The target is the ribosomal protein S18 acetylase RimI from Actinomycetes, possibly one domain of it: MEIRPRTPADLDACVEALAAVQVADRYPVDWPDDPARWLTPDGVTGAWIAVEDASVLGHVAVTHDGEITRLYVAPSARGCGLATRLLDTVASAVRGPLRLQVSSEGTAAIACYERAGWRRTGSTRATWHNAAGEPALLHHYVSPSPVVSRTPQGSEC
The starting binder is a 64-residue helical minibinder: QREYTLAEIKRLYERMRKYIKKSKKFAKVFLEYLENQLSRTKDEELKKYAEEVIKELEKDIANN

Computed backbone of the complex, before any changes:
Amino acid sequence: MEIRPRTPADLDACVEALAAVQVADRYPVDWPDDPARWLTPDGVTGAWIAVEDASVLGHVAVTHDGEITRLYVAPSARGCGLATRLLDTVASAVRGPLRLQVSSEGTAAIACYERAGWRRTGSTRATWHNAAGEPALLHHYVSPSPVVSRTPQGSEC
Amino acid sequence: QREYTLAEIKRLYERMRKYIKKSKKFAKVFLEYLENQLSRTKDEELKKYAEEVIKELEKDIANN
């Protein structure tokens, strides 16, 4: 398995992986009309993929101001710390603190980020609605401090 | 984390048909999802719909 920058030729495979995630987890909550465009929202300056045997197993993007977005792991690749490896890859390529938002309903992802040393900084209500029809509650996180021993102990994520 | 309703499964299938037709791998993923819904649901309308979609998926997979 290799982690590398995404190219335009990768987008069809990224969409296939996203479709499997949507079916398993309802992420995104609503399937976008143009999923390849959805994977490159405004402000994105870098994107990376985890690939094996021509399949995309994971994806992450980052905006110019350090916001992590479009982070997902295929159901078949879960339990081997791939989300953490993708985040570490972004941290190596982009200076400064990284930030992410996660739905309050994403309890497994939240536990993963907190174990990896990410710190909650606040919460907001989204303008879009979660699967239950309520305004989504988003928790905000910032990446761990580089001077602490918060390097992941195992690949739980 | 709630299960998909019949209306939600219909919308999901409608939106994903183009990816299903492009990729046997994804068609098999969607097929396995529907089979799992069939095994869990008590909604008879959902069962009928899922069985019809599974039949179409099997045809699409065979027609590559």
């Amino acid at each position: 398995m290799e982690i590398r920058p995404r190219t335009p030729a990768d987008l069809d495979a990224c969409v296939e992986a996203l479709a499997a995630v949507q079916v398993a987890d309802r992420y995104p909550v609503d399937w976008p009309d143009d999923p390849a465009r959805w994977l490159t929202p405004d402000g994105v300056t870098g994107a990376w993929i985890a690939v094996e045997d021509a399949s995309v197993l994971g994806h992450v993007a980052v905006t110019h101001d350090g916001e992590i977005t479009r982070l997902y792991v295929a159901p078949s690749a879960r339990g081997c710390g791939l989300a953490t490896r993708l985040l570490d890859t972004v941290a190596s390529a982009v200076r400064g603190p990284l930030r992410l938002q996660v739905s309050s309903e994403g309890t497994a992802a939240i536990a993963c980020y907190e174990r990896a040393g990410w710190r909650r900084t606040g919460s907001t209500r989204a303008t879009w609605h979660n699967a239950a029809g309520e305004p989504a509650l988003l928790h905000h996180y910032v990446s761990p401090s580089p001077v602490v021993s918060r390097t992941p102990q195992g690949s739980e994520c | 984390q709630r299960e998909y309703t019949l209306a939600e499964i219909k919308r999901l299938y409608e939106r994903m048909r183009k990816y299903i037709k492009k990729s046997k791998k994804f068609a098999k993923v969607f097929l396995e999802y529907l089979e799992n819904q069939l095994s869990r649901t008590k909604d008879e309308e959902l069962k009928k719909y899922a069985e019809e979609v599974i039949k179409e998926l099997e045809k699409d997979i065979a027609n590559n």

Every structure and every binding effect described here is computed; nothing has been measured. RimI is the enzyme that acetylates the N-terminus of ribosomal protein S18. The surface of interest runs along a target helix from D12 to A24, continues through the loop holding R26, D30 and W31, and takes in P35, S55 and P75. It is a mixed surface: alanines and valines make nonpolar ground, D12 and E16 are acidic, R26 is basic, and W31 offers a broad aromatic face. The starting binder has no placement on this surface that the model trusts, so its contacts cannot be read. Each mutant below is built from the current lead and replaces it only if it scores above it.

The first mutant is V29→F, in the binder's second helix. It scores far above the starting design and becomes the current lead. The valine has no readable contacts, whereas F29 sits against target A20, V23 and P75. A likely reason is size: a phenylalanine covers more of this nonpolar patch than a valine can.

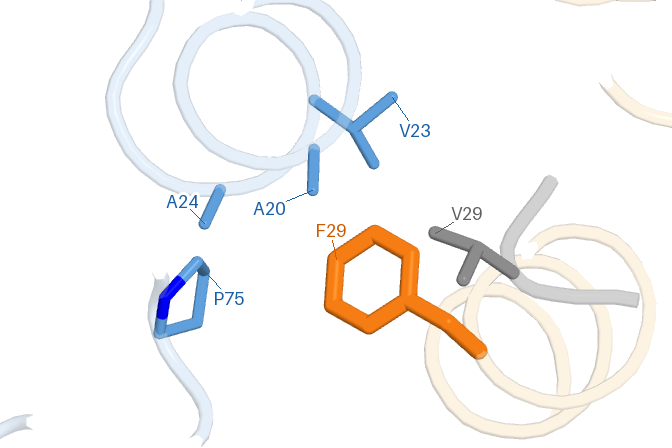
V29→F in close-up, with the old side chain in gray, the new one in orange and target residues A20, V23, A24 and P75 in blue. Each close-up shows one of several predicted models, with close polar atoms joined by dashes; a bond that most other predictions lack is treated as absent in the text.

The next mutant combines Y4→F, Y19→F and S23→A, and it is far less likely to bind, by the model. In the lead, Y4, in the N-terminal loop, hydrogen-bonds to the backbone of target Q22 and lies on R26. Y19, in helix 1, rests on target V15, A19 and W31, and S23, in the loop after that helix, hydrogen-bonds to target E16. The mutant has no trusted placement. All three mutations delete a hydroxyl, which probably matters at Y4 and S23, but the trio cannot be separated.

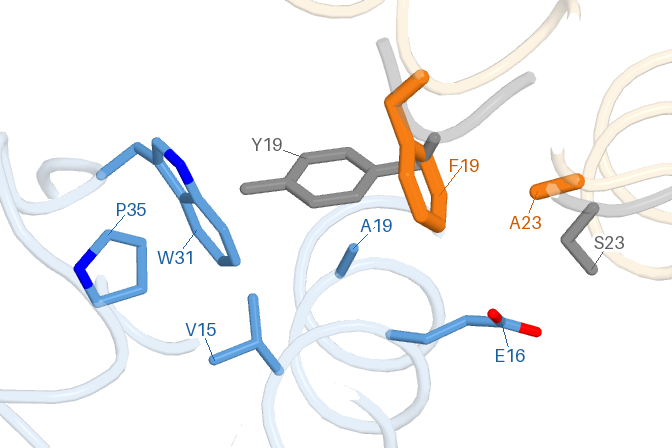
Y19→F and S23→A laid onto the earlier pose, near target V15, E16, A19, W31 and P35.

K25→T plus Y33→D, both in helix 2, comes next. Predicted affinity decreases sharply. K25 had a hydrogen bond to target S55, and Y33 lay against target V23; neither contact can be read in the mutant. Aspartate puts a negative charge where the neighbor is a nonpolar valine, a plausible source of trouble, though the shorter threonine may share the blame.

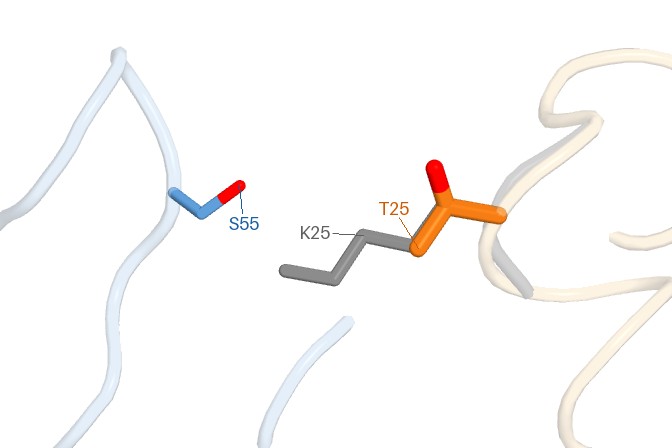
K25→T laid onto the earlier pose, beside target S55.

E8→I, in helix 1, is tested alone and scores below the current lead. E8 forms a salt bridge with target R26; isoleucine still touches R26 but has no charge to pair with it, which probably explains the loss. The hydrogen bond from Y4 to the backbone of target Q22 also disappears. New contacts from M16 and Y19 to target W31 do not make up the difference.

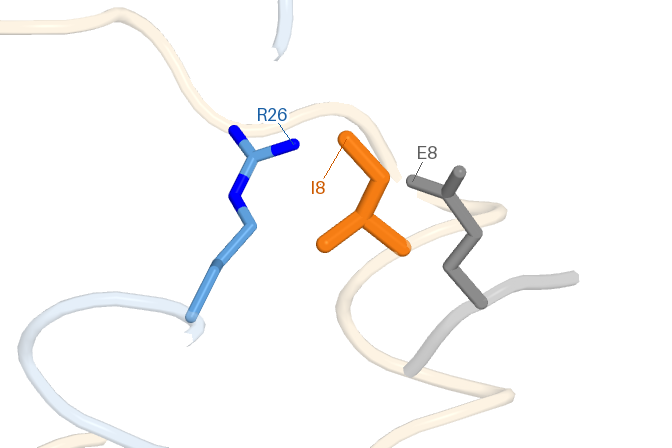
E8→I in close-up, facing target R26.

R15→E plus F26→I makes a mutant that falls far below the lead in predicted affinity. R15, in helix 1, hydrogen-bonds to target Q22 and lies over W31, while F26, in helix 2, fills the space beside target E16, A19 and A20. No reliable pose remains. Isoleucine lacks the broad aromatic ring of F26, which may be part of the cause, but the charge reversal at 15 arrives with it.

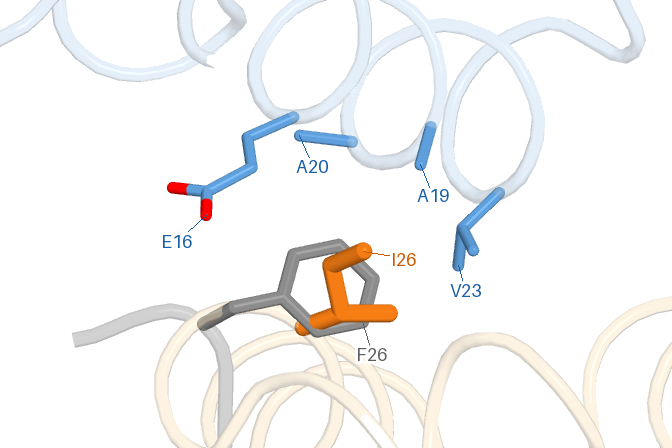
F26→I in close-up, with target E16, A19, A20 and V23.

R15→N, K22→Y and S23→Y are introduced together, and the model rates this mutant far less likely to bind. R15 again stands to lose its contacts with target Q22 and W31, and S23 its hydrogen bond to target E16; K22, late in helix 1, has only a marginal contact with target D12. The pose is no longer trusted. Tyrosine is much bulkier than serine, so crowding at 23 is possible, but nothing here isolates it.

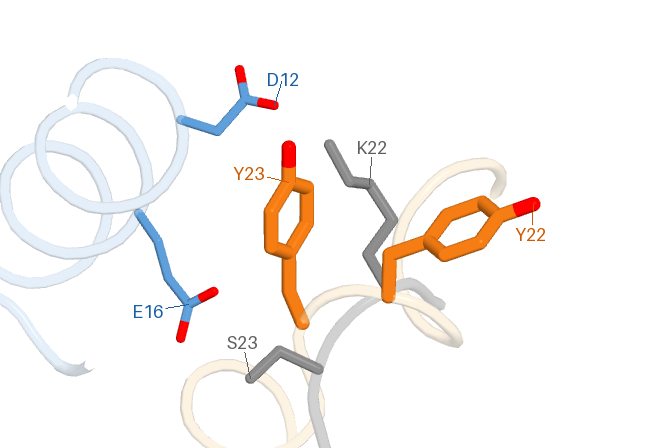
K22→Y and S23→Y laid onto the earlier pose, near target D12 and E16.

R11→K plus R15→N, both in helix 1, scores above the current lead and replaces it. Position 11 has no steady target contact before or after. N15 gives up the hydrogen bond to target Q22 but stays on W31, where M16 now also rests and Y19 gains a hydrogen bond. The smaller asparagine may leave more room around the tryptophan. Since R15→N also appears in the preceding mutant, it is not harmful in every setting, though the benefit here belongs to the pair.

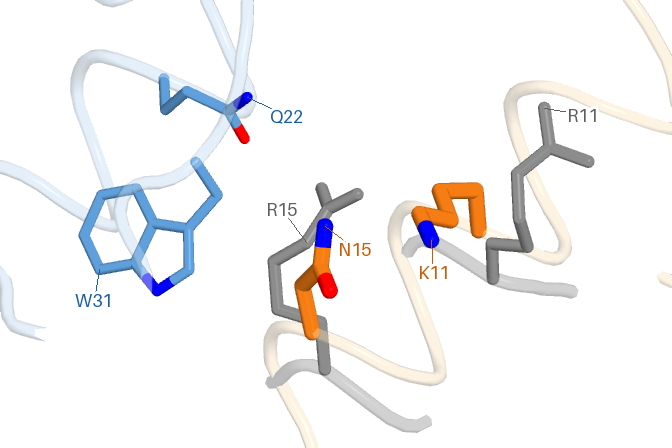
R11→K and R15→N in close-up, with target Q22 and W31.

R2→Y, E8→Y and L12→F go into the new lead together, and predicted affinity drops steeply. R2, in the N-terminal loop, uses its backbone to hydrogen-bond to target R26, despite the like charges nearby, and its side chain reaches the backbone of target A131. Y2 moves to target A24, D25 and R26. Y8 hydrogen-bonds to target Q22 and the backbone of W31, and F12 touches A19, V23 and W31, where L12 met only V23. The whole pose shifts, and Y19 loses its hydrogen bond to W31. Losing the charge pair between E8 and R26 is a likely cost that the extra contacts do not repay.

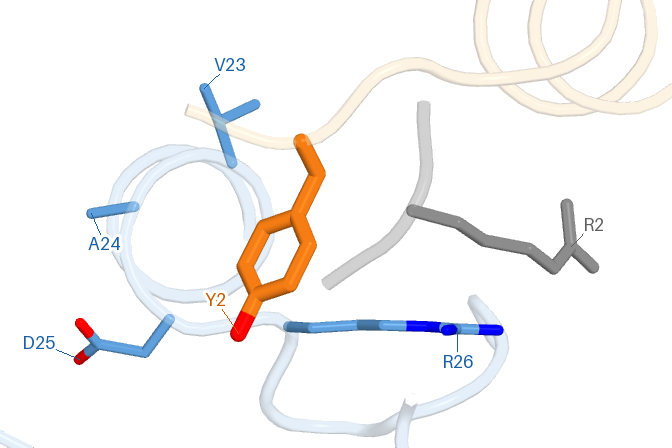
R2→Y, with the old binder laid onto the new pose, near target V23, A24, D25 and R26.

R2→I, L12→K and F29→N form the next combination, which scores far below the lead. It puts at risk R2's contacts with target R26 and A131, L12's contact with V23, and F29's place against A20, V23 and P75. The model finds no dependable pose. Two of the three mutations set a charged or polar group against nonpolar target residues, a probable problem, but their shares cannot be divided.

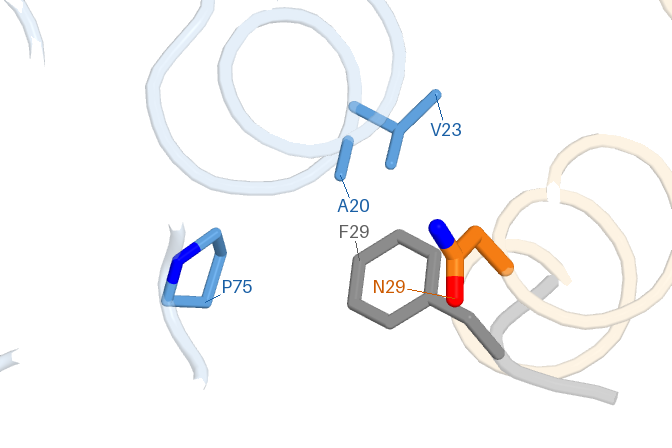
F29→N in close-up, with target A20, V23 and P75.

L12→E, alone, is less likely to bind than the lead, by the model. The glutamate still lies against target V23, so the contact survives while its character changes: a charged group is a poor match for a nonpolar valine. Backbone hydrogen bonds from R2 and E3 to target R26 are also lost, as is R2's side-chain bond to A131.

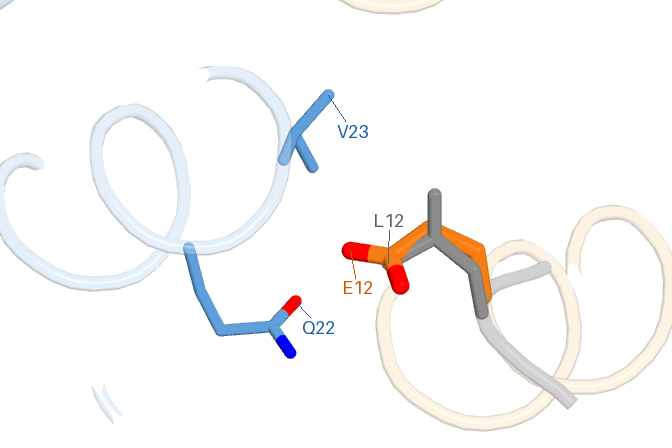
L12→E in close-up, with target Q22 and V23.

M16→F, Y19→F and S23→V are combined next, with a large fall in predicted affinity. F16 keeps all of M16's neighbors, target A19, Q22, V23 and W31. F19 loses W31 entirely, including the hydrogen bond, while V23 of the binder still touches target E16 but cannot hydrogen-bond to it. The missing hydroxyls at 19 and 23 are the likelier fault, although M16→F is not cleared.

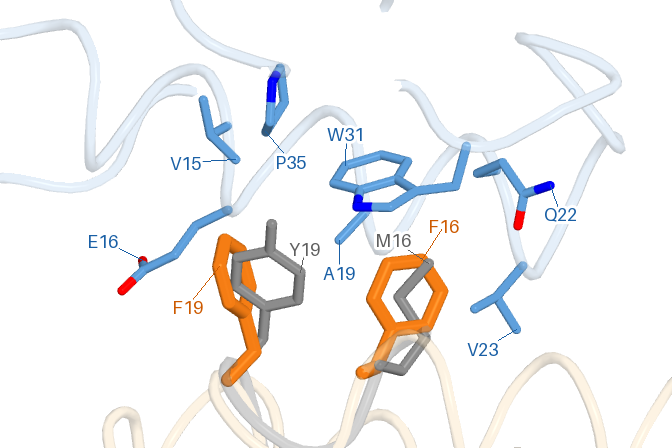
M16→F and Y19→F in close-up, with target V15, E16, A19, Q22, V23, W31 and P35.

F26→M is made by itself, and the mutant scores far below the current lead. Methionine keeps target A19 and A20 but loses E16, and M16 lets go of Q22. Methionine is nonpolar too, so greasiness alone does not seem to be enough; the aromatic ring probably matters.

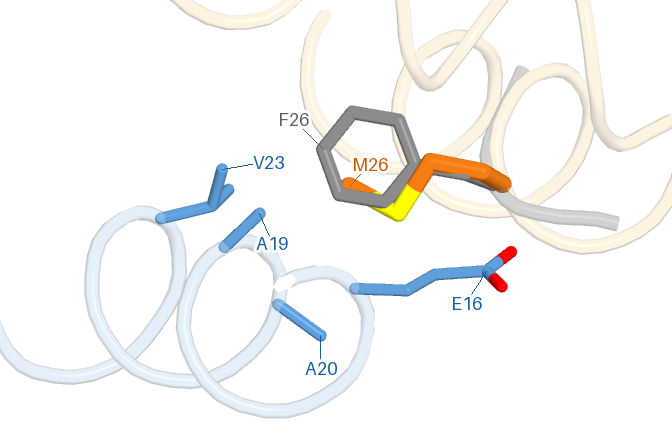
F26→M in close-up, with target E16, A19, A20 and V23.

F29→L is another single mutation, and the model makes it far less likely to bind. Leucine holds on to target A20 and V23 but no longer meets P75, as expected of a smaller side chain without a ring. Elsewhere, Y19 loses its hydrogen bond to W31, S23 its hydrogen bond to E16, and F26 its contact with E16.

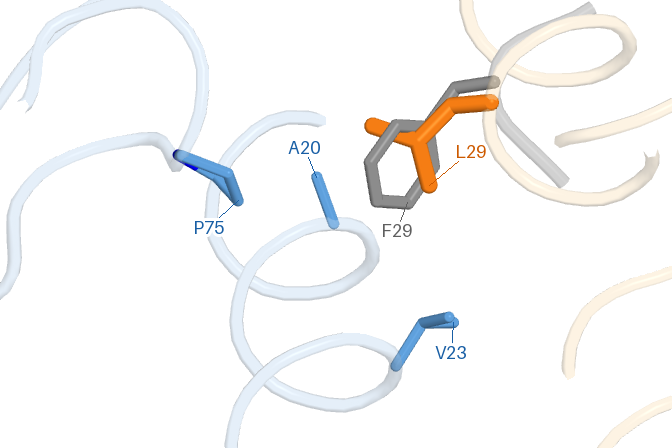
F29→L in close-up, with target A20, V23 and P75.

F30→Y, Y33→F and L57→V together score above the lead, and this mutant takes its place. Y30 and F33, in helix 2, both still rest on target V23, and position 57, in helix 3, has no steady target contact either way. Hydrogen bonds from R2, E3 and Y4 to the target backbone or to R26 are actually lost, so the contacts do not explain the gain, nor can it be assigned to any one of the three.

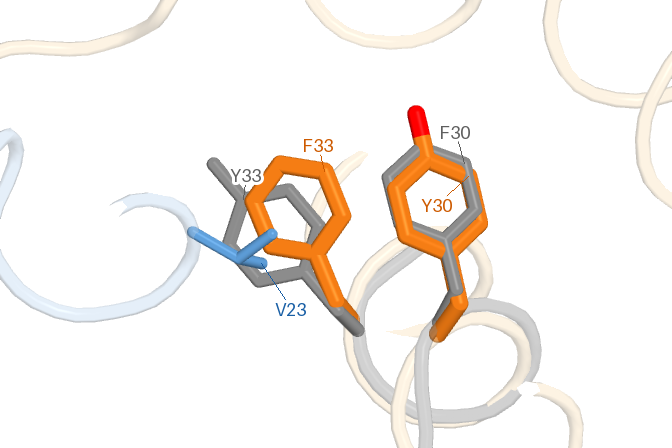
F30→Y and Y33→F in close-up, both beside target V23.

K11→L plus F29→R gives a mutant whose predicted affinity decreases greatly. K11 makes only a faint contact with target D30, whereas F29 covers A20, V23 and P75. No trusted pose is left. Arginine's charge suits that nonpolar patch badly, which is the more probable cause, though K11→L is not tested separately.

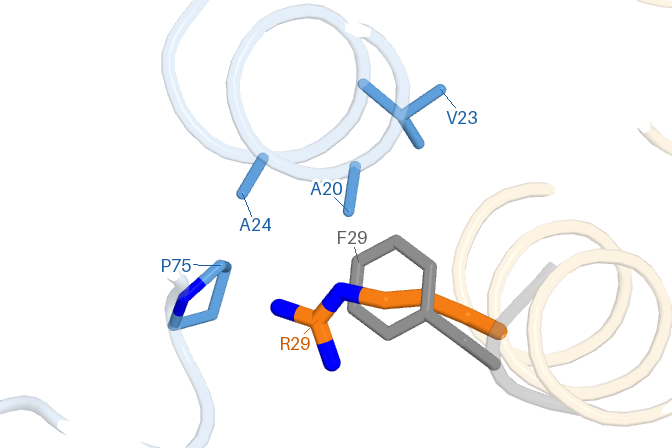
F29→R in close-up, with target A20, V23, A24 and P75.

F26→M returns, now in the updated lead, and again scores far below it. This time methionine touches target V23 as well as A19 and A20, yet E16 is lost once more and R2 no longer lies on R26. The repeat supports the same inference: a flexible nonpolar chain does not replace the ring.

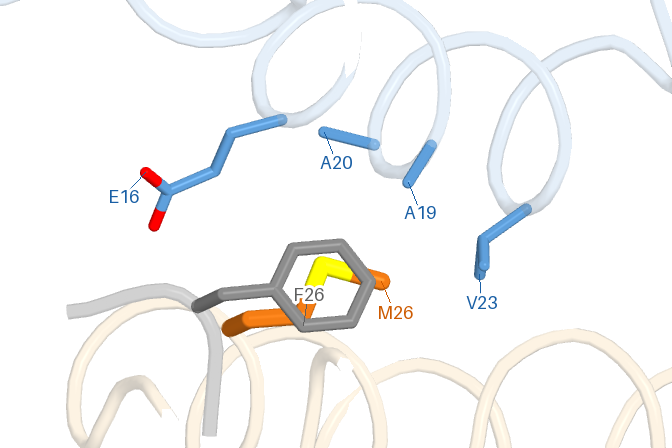
F26→M in the updated lead, with target E16, A19, A20 and V23.

The best design overall is therefore the F30→Y, Y33→F and L57→V mutant, which also carries V29→F, R11→K and R15→N: QREYTLAEIKKLYENMRKYIKKSKKFAKFYLEFLENQLSRTKDEELKKYAEEVIKEVEKDIANN

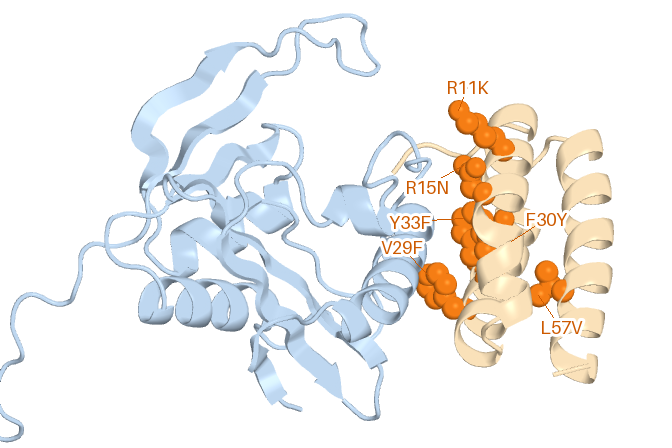
The whole complex, with the target in pale blue, the binder in pale orange and the side chains that differ from the start as orange spheres.

It scores far above the starting design, and its predicted interface is confident. What the predictions favor is a nonpolar, aromatic core from helix 2, framed by a few polar contacts. Positions 26 and 29 carry the clearest lessons. Both want phenylalanine: methionine at 26 and leucine at 29 each fail badly alone, and polar or charged groups at 29 appear only in poor mutants. Position 12 wants a nonpolar side chain against target V23, and a negative charge there is unfavorable. Position 8 wants a negative charge to pair with target R26.

Other advice is less certain because mutations came together. Keeping tyrosine at 4 and 19 and serine at 23 looks prudent, since every mutant that changes them scores far lower. The same caution covers R2, M16 and K25. Asparagine at 15 is acceptable beside target W31, and tyrosine at 30 with phenylalanine at 33 suits V23, but neither is proven as a single change. Above all, the predictions advise against placing charge on the A20, V23 and P75 patch, and against judging a mutation by its number of contacts alone.